# Shaping a minibinder against a Herpetosiphon Roadblock/LAMTOR2 protein

The target was a Roadblock/LAMTOR2 domain-containing protein from Herpetosiphon, and the sequence used may represent just one domain of it.

Target sequence: MSDLEHLQSLVEDAFLEAPLMYANGFINGLGSTDAYTVLQTNGRAVAVVNMSLPVAKTLGQGLLAMIAAYEQQTGETVATLDQIHGR

The starting design was a helical minibinder of 92 residues: SGEEQDQLQLRVFNFRVAARQFGKTQSPADLAKVEEARAILVNYAEARAKKKKVEKLKELVKEVIDNFKAGKPRKAFRAYMKLQMHAAVIFN

Folding the sequences together gives this model.
């Protein structure tokens, strides 16, 4: 099984079994030894995710890189939440 | 608009939650909740997107449901990913 096929299987398993959350808002913060993200749906908190600082940094870099690649490939510009809300 | 796109994707997500639960239980009550979530999603799209795009949305929703009915959750999830990709561009 290739590394890509293994990763795809892990993602499928998680999507079938893990708790599901939709977020259209968030609050980030730092605790004493970790980072946290409060996920919001239409202004209501639906989850709090705590992450080690290296995990939070890596996730943020990965998400930005993924969106940049999408924009380059499609020619689209993904709006930020501030842009959507007119701020 | 970006707010319309976000609210569409919330409804696609709500459909996924109901469909996954039905896939696990196979109960008629859970299927009814899937159909309710499908109707909410389709009605939202019909009010805002072109007819041809909405018809493809309906086809993909049916594919998800059919695969969960058939006891094929991995295929159902792959159909869901196609649905999500179509929904992301339905208003273009």
């Amino acid at each position: 099984m290739s590394d890509l096929e293994h990763l795809q299987s892990l993602v499928e398993d998680a999507f079938l079994e893990a708790p599901l959350m939709y977020a259209n808002g968030f609050i980030n913060g730092l605790g004493s030894t970790d980072a946290y993200t409060v996920l919001q749906t239409n202004g209501r908190a639906v989850a709090v995710v705590n992450m080690s600082l290296p995990v939070a940094k890596t996730l943020g870099q990965g998400l930005l890189a993924m969106i940049a690649a999408y924009e380059q490939q499609t020619g689209e510009t993904v709006a930020t939440l501030d842009q959507i809300h007119g701020r | 608009s970006g707010e319309e796109q976000d609210q569409l994707q919330l409804r696609v997500f709500n459909f996924r939650v109901a469909a996954r639960q039905f896939g696990k239980t196979q109960s008629p009550a859970d299927l009814a909740k899937v159909e309710e979530a499908r109707a909410i999603l389709v009605n939202y799209a019909e009010a805002r997107a072109k007819k041809k795009k909405v018809e493809k949305l309906k086809e993909l929703v049916k594919e998800v449901i059919d695969n969960f009915k058939a006891g094929k959750p991995r295929k159902a999830f792959r159909a869901y990913m196609k649905l999500q990709m179509h929904a992301a561009v339905i208003f273009n």

The site on the target ran from an acidic helical stretch, Glu12 to Glu17, through a loop carrying Leu20, Met21 and Tyr22, to Asn24, Thr41 and Asn42. The binder met it with its first and fourth helices. All structures and rankings here came from computer predictions of binding, not from measurements. Each step made one or two replacements in the working design, the best so far, and was compared with it.

## Along the first helix, from Tyr22 to the target's backbone

The first step changed the binder's Asp6 to Thr and Phe77 to Arg. Asp6 had hydrogen bonded to the target's Tyr22 and Asn24, while Phe77, in the fourth helix, lay against its Glu12 and Phe15. The pair ranked far worse, and the binder could not be placed reliably. Losing either the polar anchor or the aromatic packing might have been responsible.

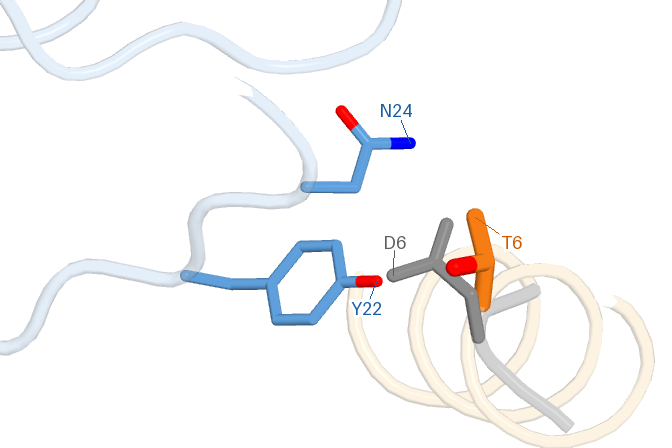
Asp6 to Thr beside the target's Tyr22 and Asn24, with the old side chain in gray, the new one in orange and target residues in blue. Here and below, any dashes link polar atoms that lie close in one sampled model; a bond that most other predictions lack is treated as absent in the text.

Next came Leu10 to Ile, where the binder's leucine had rested on the target's Tyr22 and Thr41. This ranked lower. Isoleucine still touched Tyr22 but no longer Thr41, and the binder's Asp6 lost its backbone hydrogen bond to Tyr22. Branching closer to the backbone probably made it a poorer fit, despite its identical size.

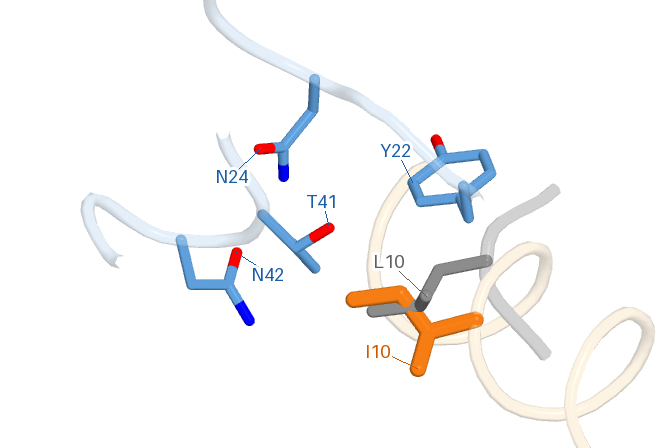
Leu10 to Ile among the target's Tyr22, Asn24, Thr41 and Asn42.

The third step paired Glu3 to Met with Arg20 to Leu. The binder's Glu3 had only grazed the target's His85. Its Arg20 had hydrogen bonded to the target backbone at Phe15, Leu16 and Ala18, and lain along Leu16, Glu17 and Leu20. The design ranked worse. Methionine settled against His85, but the new leucine touched only the target's Leu16. The binder also lost the salt bridge from Lys24 to the target's Glu17 and the contact from Pro73 to its Leu16. Arginine can donate hydrogen bonds to exposed carbonyls at the end of a helix and leucine cannot, which was the likelier cause.

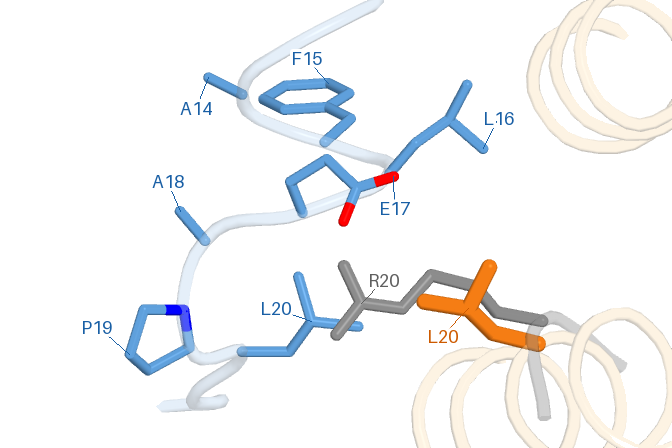
Arg20 to Leu next to target residues Ala14 through Leu20.

The same binder positions then took Glu3 to Arg, near the target's His85, and Arg20 to Tyr, at those backbone hydrogen bonds. The result ranked far lower, with no dependable binding arrangement. A rigid ring with one hydroxyl would struggle to imitate arginine, although the charge reversal at position 3 could also have mattered.

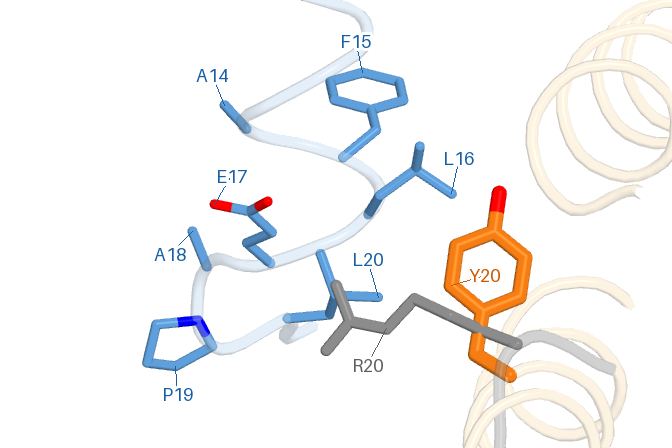
Arg20 to Tyr facing target residues Ala14 through Leu20.

Step five combined Gln7 to Arg with Phe13 to Tyr. The binder's Gln7 had hydrogen bonded to the target's Asn42, and Phe13 had covered the loop at Leu20, Met21 and Tyr22. Together they ranked far worse and left the binder's position uncertain. Both side chains grew, so crowding was possible at either spot.

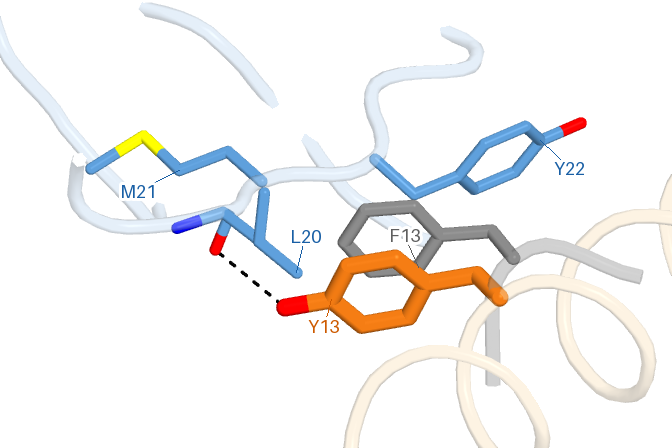
Phe13 to Tyr over the target's Leu20, Met21 and Tyr22.

The sixth step tested Asp6 to Met alone, at the binder's link to the target's Tyr22 and Asn24. It ranked worse. Methionine kept the backbone hydrogen bond to Tyr22 and leaned on the target's Asn24, Leu81 and Ile84, but the side-chain hydrogen bonds were gone. The added hydrophobic contact apparently did not make up for them.

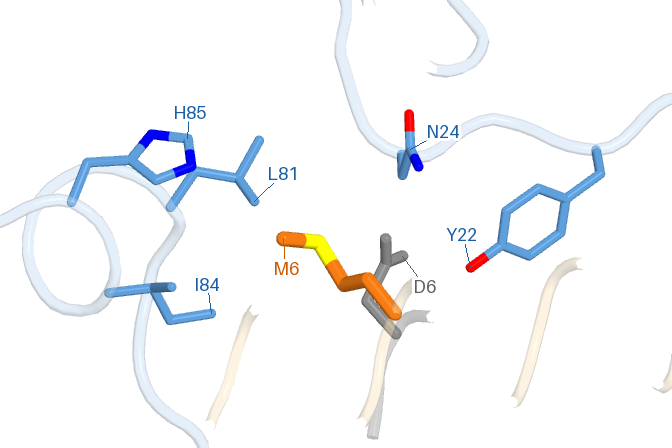
Asp6 to Met with the target's Tyr22, Asn24, Leu81, Ile84 and His85.

Gly2 to Ala and Asn92 to Val altered the two ends of the binder, neither of which had held a steady contact. The ranking stayed about level, and the pair was not kept. Alanine reached the target's Ile84 while valine made no lasting contact, suggesting that a small touch at the rim counted for little.

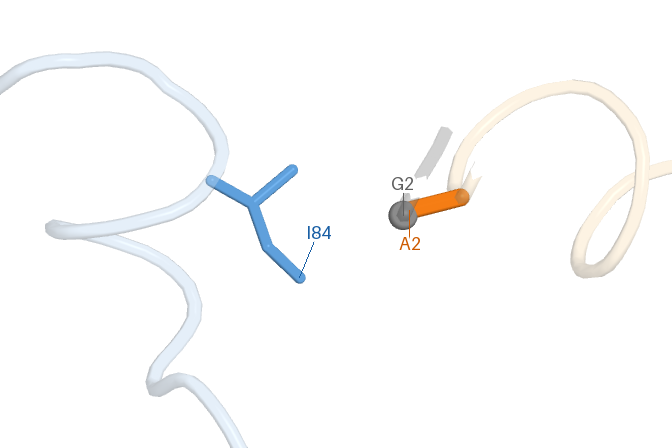
Gly2 to Ala near the target's Ile84.

Step eight joined Asp6 to Glu with Arg20 to Leu, changing the binder residues that bonded to the target's Tyr22 and Asn24 and to its backbone around Leu16. This ranked far lower, and no trustworthy complex emerged. Glutamate preserved the charge, but its extra length may have misplaced the carboxylate just as the arginine's support was removed.

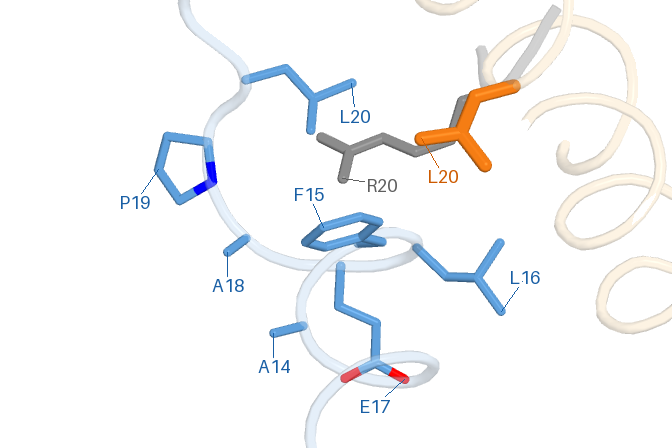
Arg20 to Leu alongside the target's Ala14 through Leu20.

## The target's Leu20 loop and its surroundings

The ninth step made Phe13 to His and Phe91 to Leu. The binder's Phe13 had sat on the target's Leu20, Met21 and Tyr22, whereas Phe91, in the tail, had no regular partner. The pair ranked better and became the working design. Histidine covered the same loop residues and leucine stayed clear, so the contacts did not explain the gain. A smaller, more polar ring may have suited the loop, but neither replacement was tested alone.

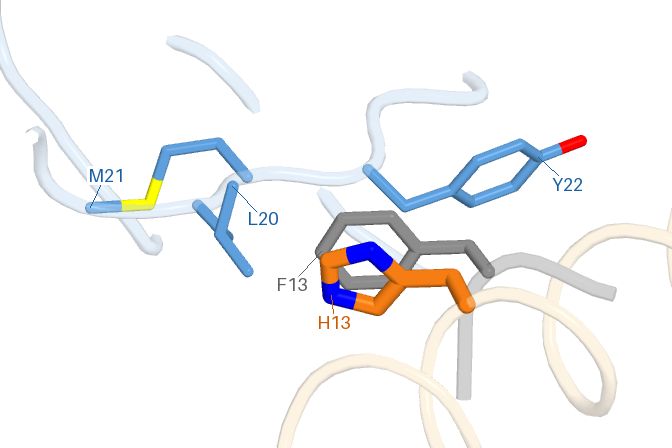
Phe13 to His against the target's Leu20, Met21 and Tyr22.

Gln7 to Thr and His13 to Ile followed, at the binder's hydrogen bond to the target's Asn42 and its ring on the loop. They ranked far worse, with the binding geometry unresolved. Threonine may have been too short to reach Asn42, or isoleucine a poor substitute for a flat ring.

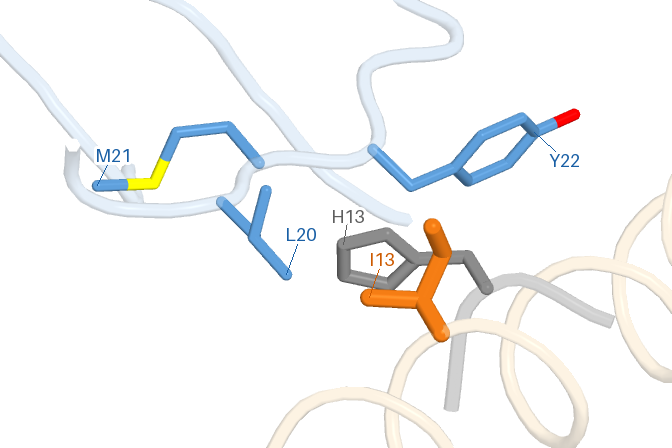
His13 to Ile by the target's Leu20, Met21 and Tyr22.

Step eleven was Arg16 to Leu alone. This binder arginine had lain on the target's Phe15 and Leu20 without forming a hydrogen bond or salt bridge. The replacement ranked higher and was carried forward. Leucine touched only the target's Leu20, while the binder's Phe68, in the third helix, gained contact with the target's Leu16. An uncharged side chain plausibly suited this hydrophobic patch better.

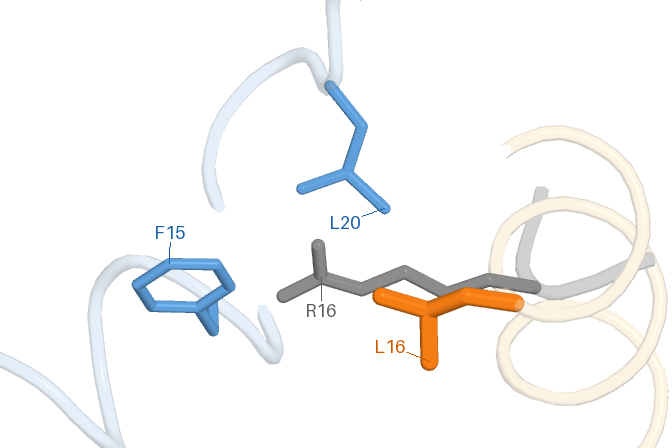
Arg16 to Leu beside the target's Phe15 and Leu20.

Then came Asp6 to Leu with Phe68 to Tyr, at the binder's hydrogen bonds to the target's Tyr22 and Asn24 and its new contact with Leu16. The ranking was far lower. Like methionine earlier, leucine kept the backbone bond and touched Asn24, Leu81 and Ile84 without side-chain hydrogen bonds. Tyrosine lost hold of the target's Leu16. New hydrogen bonds from the binder's Glu3 and Asn92, to the target's His85 and Glu76 respectively, evidently could not offset these losses.

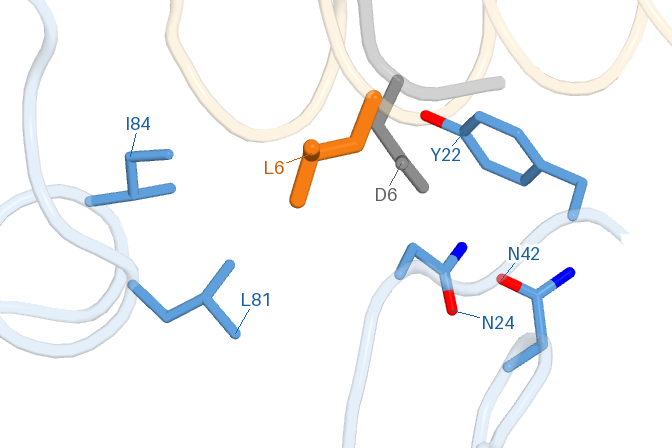
Asp6 to Leu amid the target's Tyr22, Asn24, Asn42, Leu81 and Ile84.

Ala88 to Gly changed a residue in the binder's fourth helix that had no steady contact with the target. It ranked about the same and was set aside. Glycine found no partner either, consistent with a position outside the interface.

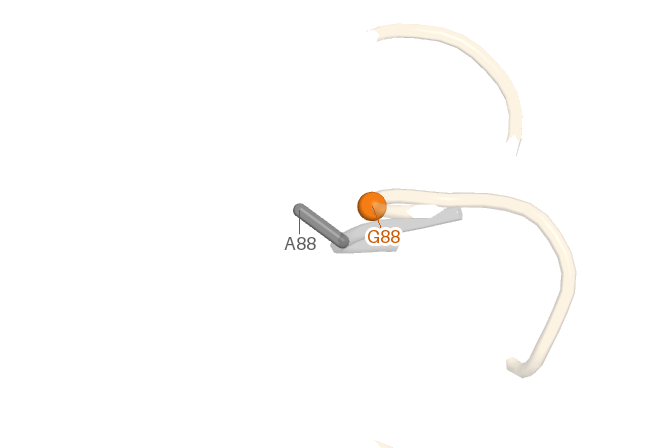
Ala88 to Gly, with no target residue close enough to be drawn.

Val17 to Ala trimmed a binder side chain that had rested on the target's Leu20. The ranking hardly moved, and valine stayed. Alanine only brushed Leu20, so this contact seemed dispensable, perhaps because neighboring binder residues also covered that leucine.

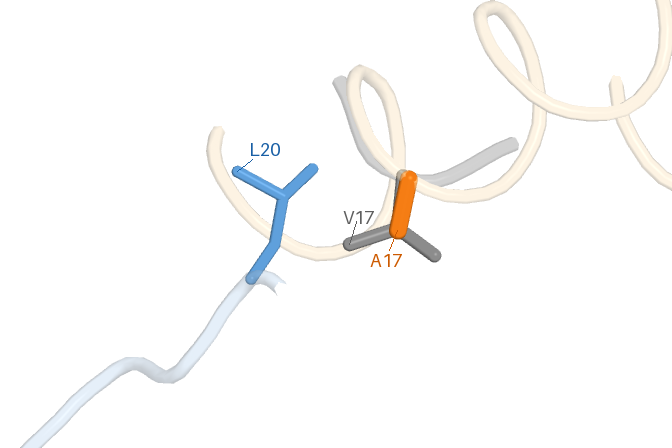
Val17 to Ala near the target's Leu20.

Step fifteen paired Gly2 to Ser, at a binder position with no stable contact, and Leu16 to Trp, where the binder's leucine had touched the target's Leu20. It ranked better, and both replacements entered the working design. Serine just skimmed the target's Ile84. Tryptophan spread over its Phe15, Leu16 and Leu20 and hydrogen bonded to the Phe15 backbone, while the binder's Tyr80 also came to rest on Phe15. A broad ring with a hydrogen bond donor was the likelier source of the gain, though it was not tested separately.

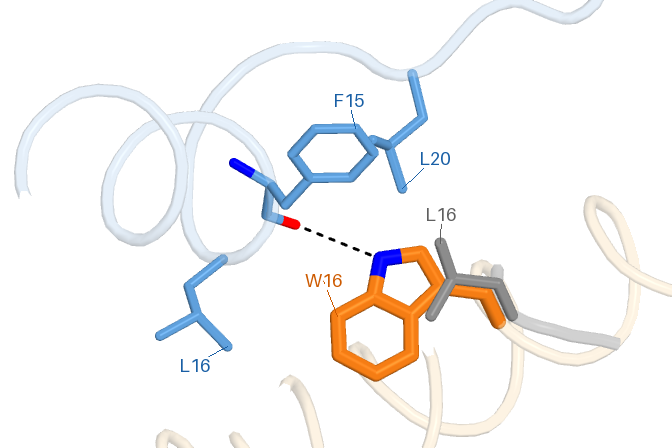
Leu16 to Trp with the target's Phe15, Leu16 and Leu20.

Leu10 to Met and His13 to Asn changed the binder residues lying on the target's Tyr22 and Thr41 and on its Leu20 loop. This design ranked lower. Methionine preserved the leucine's contacts, but asparagine touched only Tyr22. The binder's Trp16 also lost the target's Leu20, and its Arg20 lost both the backbone bond to Leu16 and the contact with Glu17. Removing the ring at position 13 may have loosened this whole region.

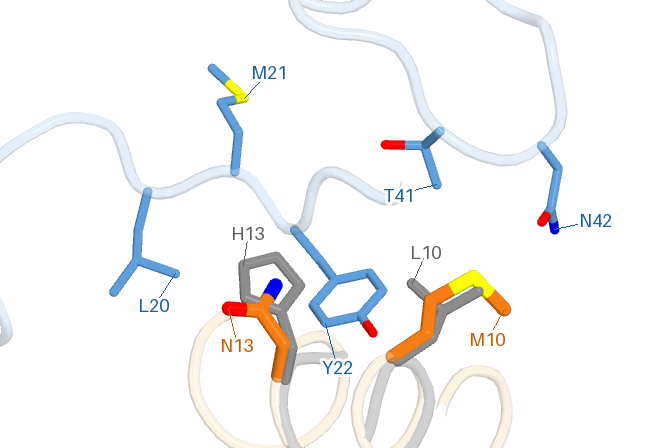
Leu10 to Met and His13 to Asn with the target's Leu20, Met21, Tyr22, Thr41 and Asn42.

## The whole interface

The best design overall came from step fifteen and carried Gly2 to Ser, Phe13 to His, Arg16 to Trp and Phe91 to Leu. It ranked far better than the start, with a confidently predicted interface.

Final sequence: SSEEQDQLQLRVHNFWVAARQFGKTQSPADLAKVEEARAILVNYAEARAKKKKVEKLKELVKEVIDNFKAGKPRKAFRAYMKLQMHAAVILN

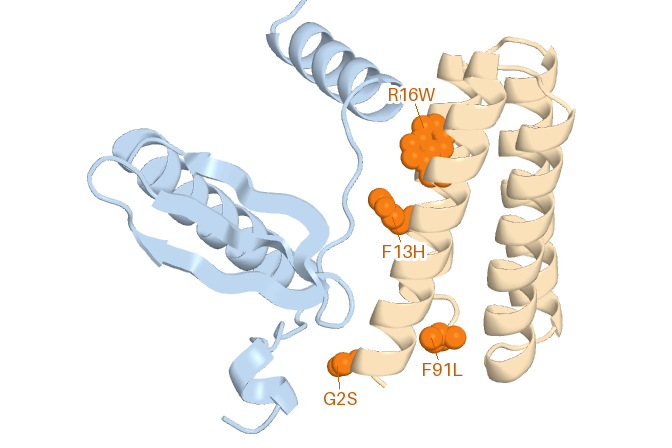
The final complex, with the target in pale blue, the binder in pale orange and side chains that differ from the start as orange spheres.

The predictions favored a binder with polar anchors on either side of a closely packed center. One anchor was Asp6, hydrogen bonded to the target's Tyr22 and Asn24, with Gln7 nearby on its Asn42. The other was Arg20, bonded to the target's backbone. Between them, the best design had leucine at position 10, a compact histidine ring at 13, and tryptophan at 16, where hydrophobic side chains did better than arginine.

Around that center, the binder's Lys24 and Arg74 met the target's acidic helix, and Phe68, Pro73, Phe77 and Tyr80 covered its Phe15 and Leu16, although none of these was tested alone. Binder positions 17 and 88 tolerated smaller residues.

The predictions argued against trading Asp6 for a hydrophobic residue or putting isoleucine at position 10. Replacing Gln7 or Arg20, or giving position 13 tyrosine, isoleucine or asparagine, also ranked lower every time, though always alongside another replacement. Extra contacts at the rim did not make up for lost hydrogen bonds at the anchors.